Student: The target is a quinone oxidoreductase family protein from Acetobacteraceae: MKALVATRFGTAPQMSLEDRPKPVGKPGYSVVKMYAATVNPLSAQIRQGVLAVAQPPLVLSNDGSGTVEESAVFPAGRRVAIYGGGELGITQDGLQQQWVCVENKRLFVLPDTLSLEEGAALPINFITAYQALTRVGQVKAGQTVLISGASGSVGHALSQLAFSLGLFRLPLSPMPAKLKLLKKVV

The starting design is a 69-residue minibinder: SEEEVEKIAKEAVEKLKKLKVRGAFVIEKRKIKGKTVYIVKAVLQLEDDNWEELPKVEDIVSDIEKKLN

Computed backbone of the complex, before any changes:
């Protein structure tokens, strides 16, 4: 399988597209076929050698989305968001590879109304609040996320849902969140 | 200001459109210890022919986060 590996950090960082064995499952973990991965400023800092806890060789990226391929907990084909919890793409191999083996606690089921692109882009508190609105009727007011999508009605629905979450804030929440929308690249 | 953030974000999207990538550019506005902070990222589909573009996207999003903060 393809994995993008940072093999050398520093002022002349090196990346290598490697062919690796597909990961195998183990207890408490699931194998996920990756669909999308985050690309963030922290990964650039890691390649520059700024973060001592990150050492080459390292697969970068902290969060993403995909479909479960092998799991004791989730059925095969289950669409999930992945949150690296400060470890994936920092102290452990991250999400810039075709398959990952990750702890079940890092996986969040995507409802049918969220795309894999949206699941990779949304913060964990948005996914949690979305699930609360659709399943249990509880909402925790929090951060505001602007999602730009070319996917039409689904992207607009998510922007409206993100805006509406500010309306369900807890009585002790001091301020409503603001929303900013950004365009999907290509 | 929000106008400045939108201007910078549009510039970033134009740079990203020149690359062979599919995905989204995301800005999250957050308050940390009373200070407004912008967290910037891109989310890219992992396709057969775009792996070499990922570090280029990382550099663009890093530059944008510095401009916003």

Where does it sit on the target?

Tutor: The binder's second strand pairs with a target strand, with backbone hydrogen bonds from its A42, L44 and loop residue L46 to target V39, A37 and Y35. Its second helix runs from target K2, L4 and L17 past Q96 to P41 and R47. Its first helix and strand reach target V185 and the stretch around V145. All structures and binding outcomes here are computer predictions, not measurements.

Student: With that design as the template, what does L16E/F25W do?

Tutor: It ranks far worse. Binder L16, in the first helix, rests against target V185, while glutamate finds no lasting partner. On the first strand, the new tryptophan meets target A121, where phenylalanine only grazed K183. Putting a charge in a nonpolar contact may be costly, but the bulkier ring could also be responsible.

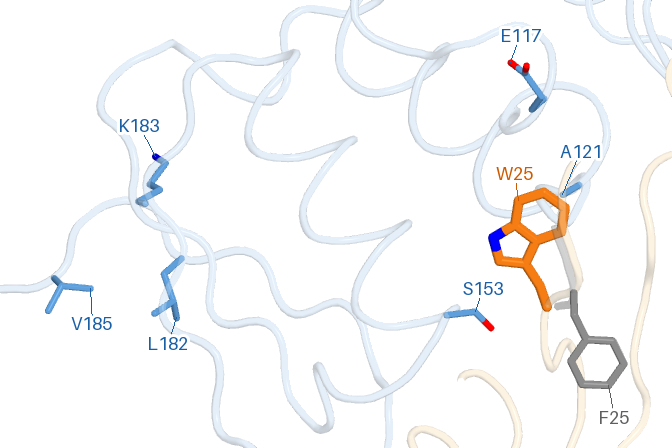
F25W near target A121, K183 and V185, with the old side chain gray, the new one orange and target residues blue. In every panel, a dashed line is a polar contact in that particular model; only those that persist from model to model count as bonds in the text.

Student: What about E28I/Q45N?

Tutor: This mutant ranks worse. Binder position 28, on the first strand, moves from target V145 to P123. On the second strand, asparagine keeps the hydrogen bond to target Y35 but loses glutamine's packing against that ring and its bond to target E117. Shorter reach is a possible cause.

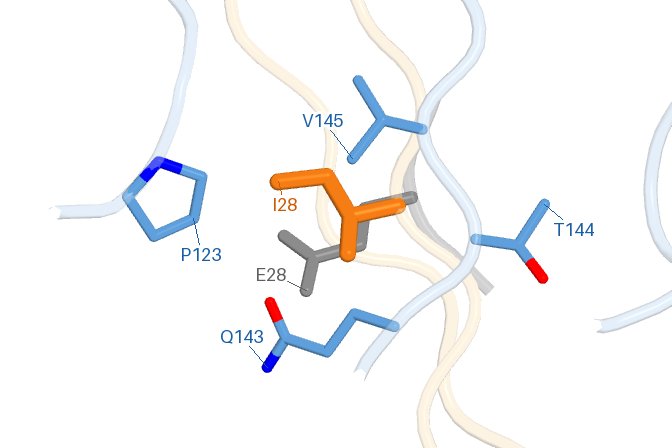
E28I beside target P123, Q143, T144 and V145.

Student: And K29R/W51M?

Tutor: The pair is expected to hurt. In the binder's second helix, W51 spreads over target K2, L17 and Q96 through Q98, whereas methionine covers K2, A3 and L17. Binder R29 also brings a positive charge close to target K183. Repulsion, lost coverage or both could matter.

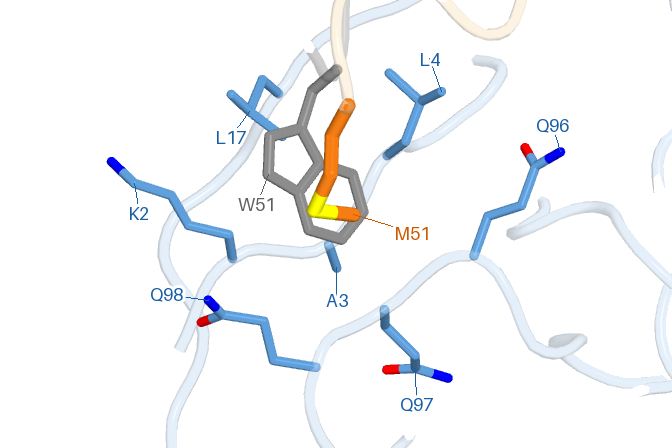
W51M among target K2, A3, L17 and Q96 through Q98.

Student: How does R30K/L46R/V61I fare?

Tutor: It ranks far worse, and the binder cannot be placed reliably, so its new contacts are unknown. In the template, R30 meets target Q143, L46 nestles against target M34 and A37, and V61 lies on target N40 and P41. I suspect that arginine's charge suits leucine's nonpolar spot poorly, though the substitutions aren't separated.

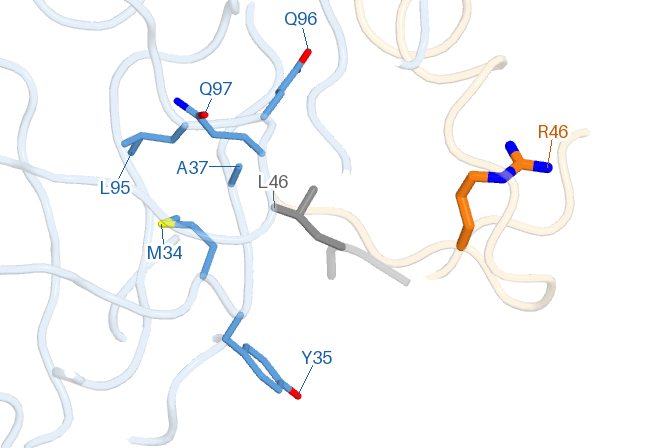
L46R overlaid on the template's pose, near target M34, Y35 and A37.

Student: What happens with L44Q/L46Q?

Tutor: It is expected to hurt greatly, and no dependable binding arrangement emerges. The template's leucines lie against target V39, M34 and A37 along the strand pairing. Glutamine can make the same backbone bonds in principle, so the likelier problem is putting polar amides against hydrophobic side chains.

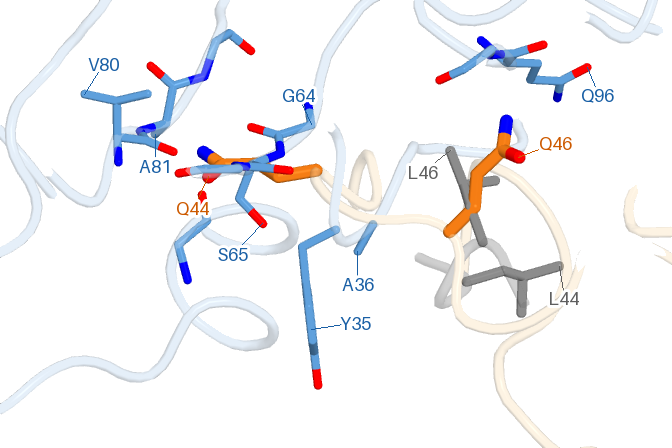
L44Q/L46Q overlaid on the template's pose, near target Y35, A36, Q96 and Q97.

Student: What of R22L/R30H/D59Y?

Tutor: That one ranks far worse. Binder D59, in the second helix, forms a salt bridge with target R47, which uncharged tyrosine merely brushes. Binder position 30 gives up target Q143 for a glancing contact with K184, and loop position 22 stays marginal. The lost charge pair may contribute, but the binder also moves and sheds contacts elsewhere.

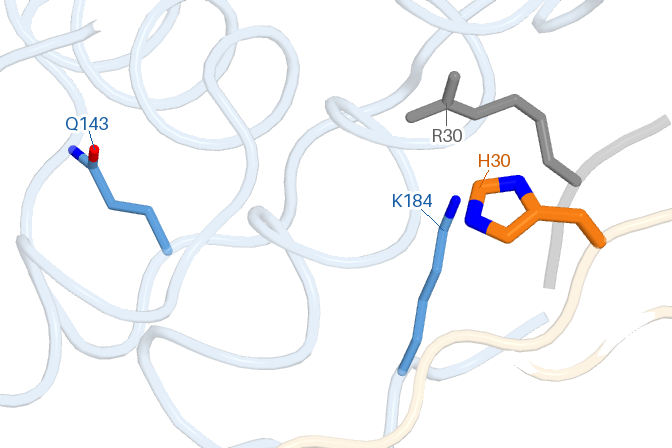
R30H with target Q143 and K184.

Student: Does A9V/K29A change anything?

Tutor: The ranking stays about level, so the template stands. Binder position 9, in the first helix, has no persistent target contact with either side chain. Binder K29 only skims target Q143 and T144, so alanine seems to give up little.

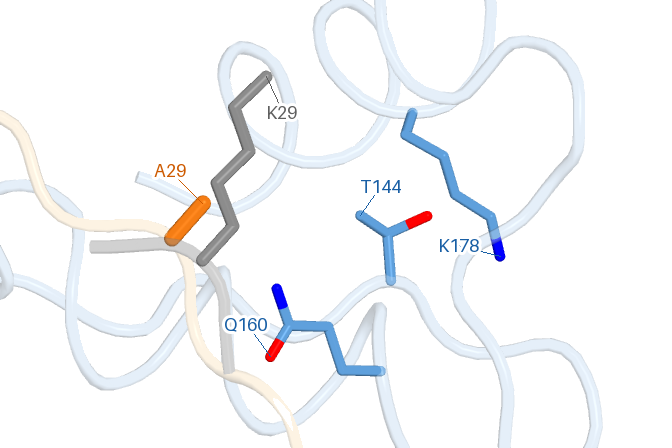
K29A with target T144, Q160 and K178.

Student: And A42S/L54Y?

Tutor: It ranks far worse, with no trustworthy placement of the binder. In the template, A42 pairs with the backbone of target V39, and L54, in the second helix, fits against target L4 and Q96. A hydroxyl might disturb the strand pairing, or a large ring might crowd the helix.

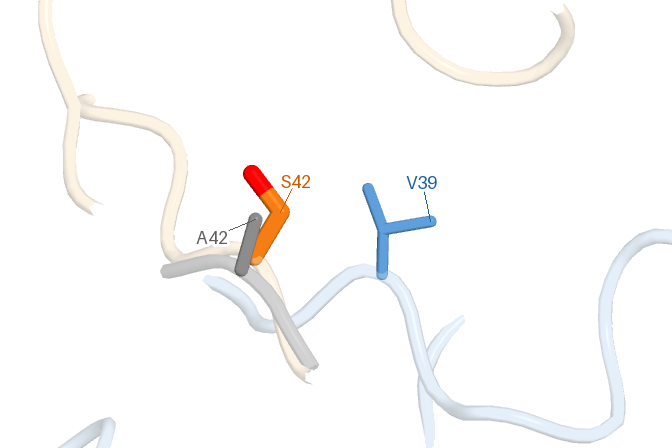
A42S next to target V39.

Student: How about W51L/V61T?

Tutor: These substitutions are expected to hurt badly, and the complex is too uncertain to read. Leucine offers less surface than tryptophan to the target patch around K2 and L17. Threonine adds polarity where valine meets target N40 and P41. Disturbing both ends of the helix's footprint may be too much.

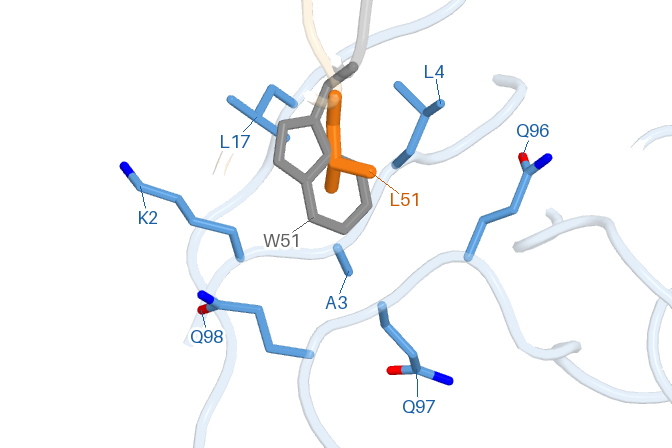
W51L among target K2, L4, L17 and Q96 through Q98.

Student: What does R30G/L44M/V61A give?

Tutor: A far worse ranking. Binder G30 loses target Q143, and glycine generally favors strands poorly. Binder M44 keeps target A37 and V39 and extends to Q96, while binder A61 leaves target N40 and P41 for V39. Binder L54 also loses target Q96, so methionine might be displacing a neighbor, but no single cause is established.

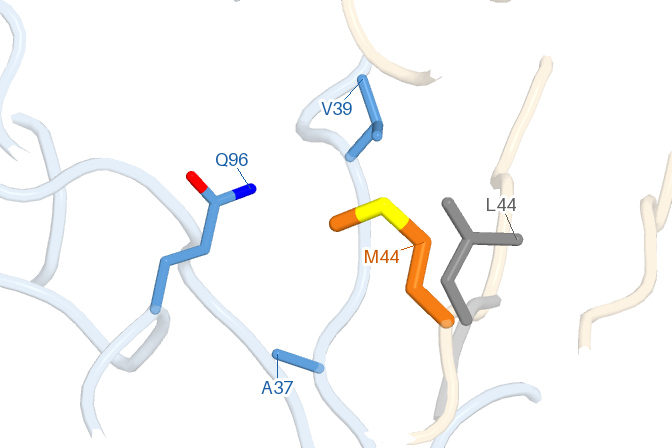
L44M beside target A37, V39 and Q96.

Student: And L44V/W51M/E58T?

Tutor: This mutant ranks better and becomes the template. Binder V44 retains the backbone bond to target A37 and the contact with V39, and valine's branched shape generally suits strands. In the second helix, T58 gives up glutamate's salt bridge to target R47 and hydrogen bond to Q96, yet still lies against V39, S43 and R47 and adds target A44. Binder M51 covers target K2, A3, L17 and Q97.

W51M also appears in a mutant that ranks worse, so its companions seem to matter. Compact side chains at binder positions 44 and 58 may allow a closer fit, but neither can take the credit alone.

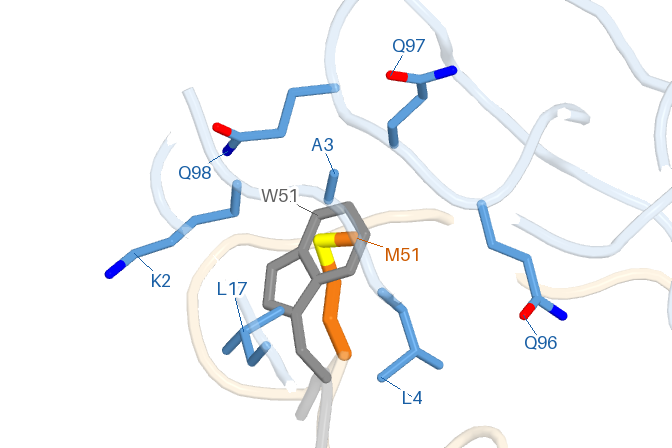
W51M with target K2, A3, L17 and Q97.

Student: On that template, what does A24P/F25V do?

Tutor: It makes little difference and isn't kept. On the binder's first strand, proline gains a contact with target E117, while position 25 stays clear of the target before and after. Binder P55 loses a backbone hydrogen bond to target R47, so gains and losses may cancel.

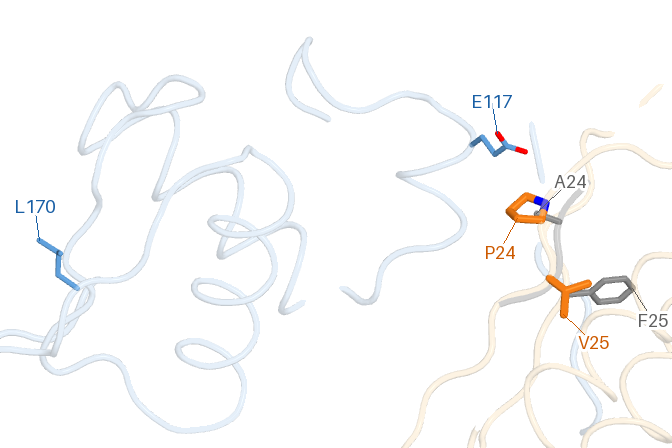
A24P/F25V with target E117 and L170.

Student: What about E52Q/L54I?

Tutor: It is expected to help, and both substitutions join the template. These second-helix positions keep their partners: target L17 for 52, and target L4 and Q96 for 54. As the binder resettles, its A24 and L46 backbones gain hydrogen bonds to target E117 and Q98, respectively, and L46 also meets target A36. Removing a charge beside a leucine, or reshaping an aliphatic side chain without enlarging it, could improve the fit.

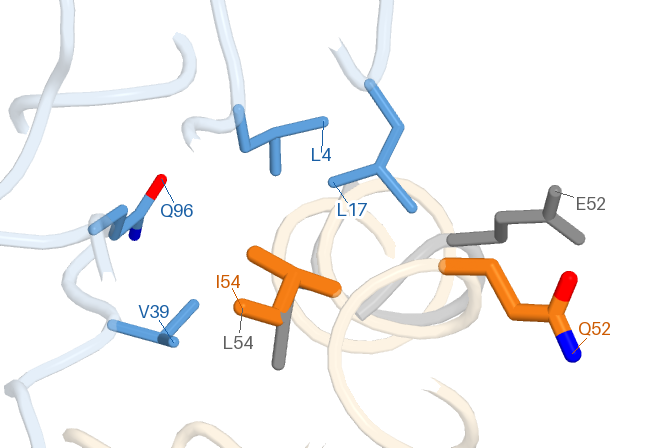
E52Q/L54I near target L4, L17, V39 and Q96.

Student: How does K31E/D48E/P55D compare?

Tutor: It ranks about the same, leaving the template unchanged. Binder D55 keeps target M15 and trades proline's contact with L4 for a salt bridge to R47. Binder E48 stays against target K2 and Q98 but lacks aspartate's hydrogen bond to Q98, and binder position 31 remains off the interface. The newly gained backbone bonds disappear, perhaps offsetting the bridge.

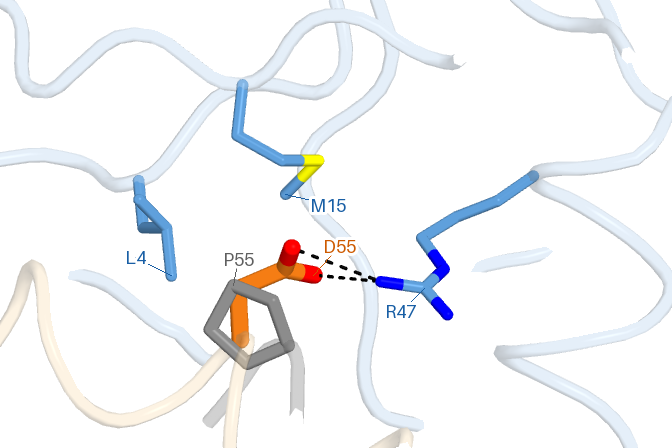
P55D beside target L4, M15 and R47.

Student: And K10R/Q45R/P55D?

Tutor: It is expected neither to help nor to hurt, and isn't carried forward. Binder R45 preserves glutamine's hydrogen bond and packing with target Y35 and also reaches V154. Binder D55 again pairs with target R47, while position 10 in the first helix stays out of contact. The same backbone bonds are lost, and once more an added salt bridge comes with no net gain.

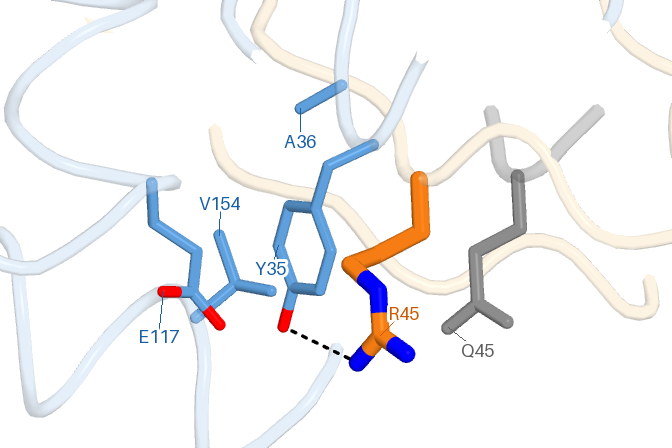
Q45R with target Y35, A36, E117 and V154.

Student: What does E2D/Q45R do?

Tutor: The ranking is essentially unchanged, and the template stays. Binder position 2 has no stable target partner either way, and R45 engages target Y35 much as glutamine does, although the backbone bonds to target E117 and Q98 drop out. This suggests that either long polar side chain can serve there.

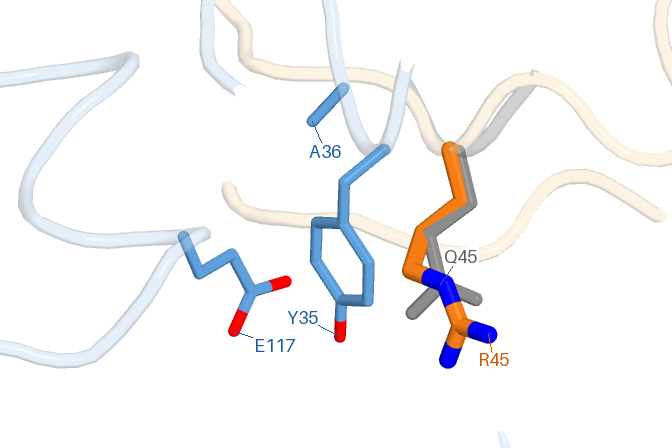
Q45R beside target Y35, A36 and E117.

Student: Which design comes out best overall?

Tutor: The one carrying L44V/W51M/E52Q/L54I/E58T, which ranks better than the start and has a confidently predicted interface: SEEEVEKIAKEAVEKLKKLKVRGAFVIEKRKIKGKTVYIVKAVVQLEDDNMQEIPKVTDIVSDIEKKLN

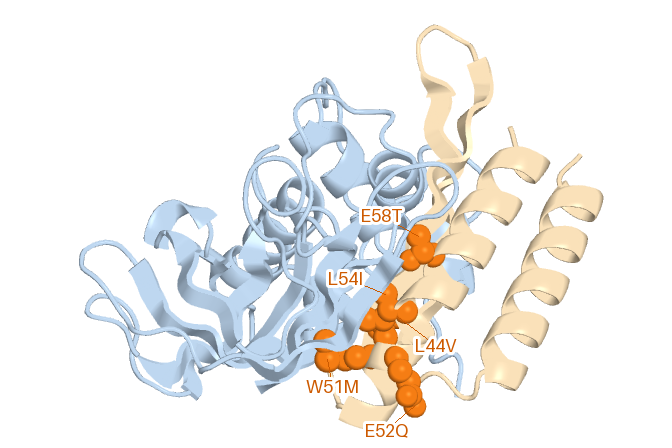
The whole final complex, with the target pale blue, the binder pale orange and side chains that differ from the start as orange spheres.

Student: So what does this target want from a binder?

Tutor: The predictions favor a strand paired with target Y35, A37 and V39 and lined with nonpolar side chains: binder A42, V43, a compact V44, and L46 against target M34 and A37. Binder position 45 suits glutamine or arginine, each able to lie against target Y35 and hydrogen bond to it.

Along the binder's second helix, they favor M51 and neutral Q52 by target L17, aliphatic I54 by target L4 and Q96, and small T58 by target S43 and A44. The best design also retains acidic D59 opposite target R47, and V61 against target N40 and P41.

They disfavor mutants that put polar or charged residues at binder positions 16, 42, 44 or 46, put tyrosine at 54 or 59, or replace R30 or V61. Every substitution comes with others, so these preferences are inferences from combinations. Together they favor preserving the strand pairing and refining the fit around it over simply adding bulk or salt bridges.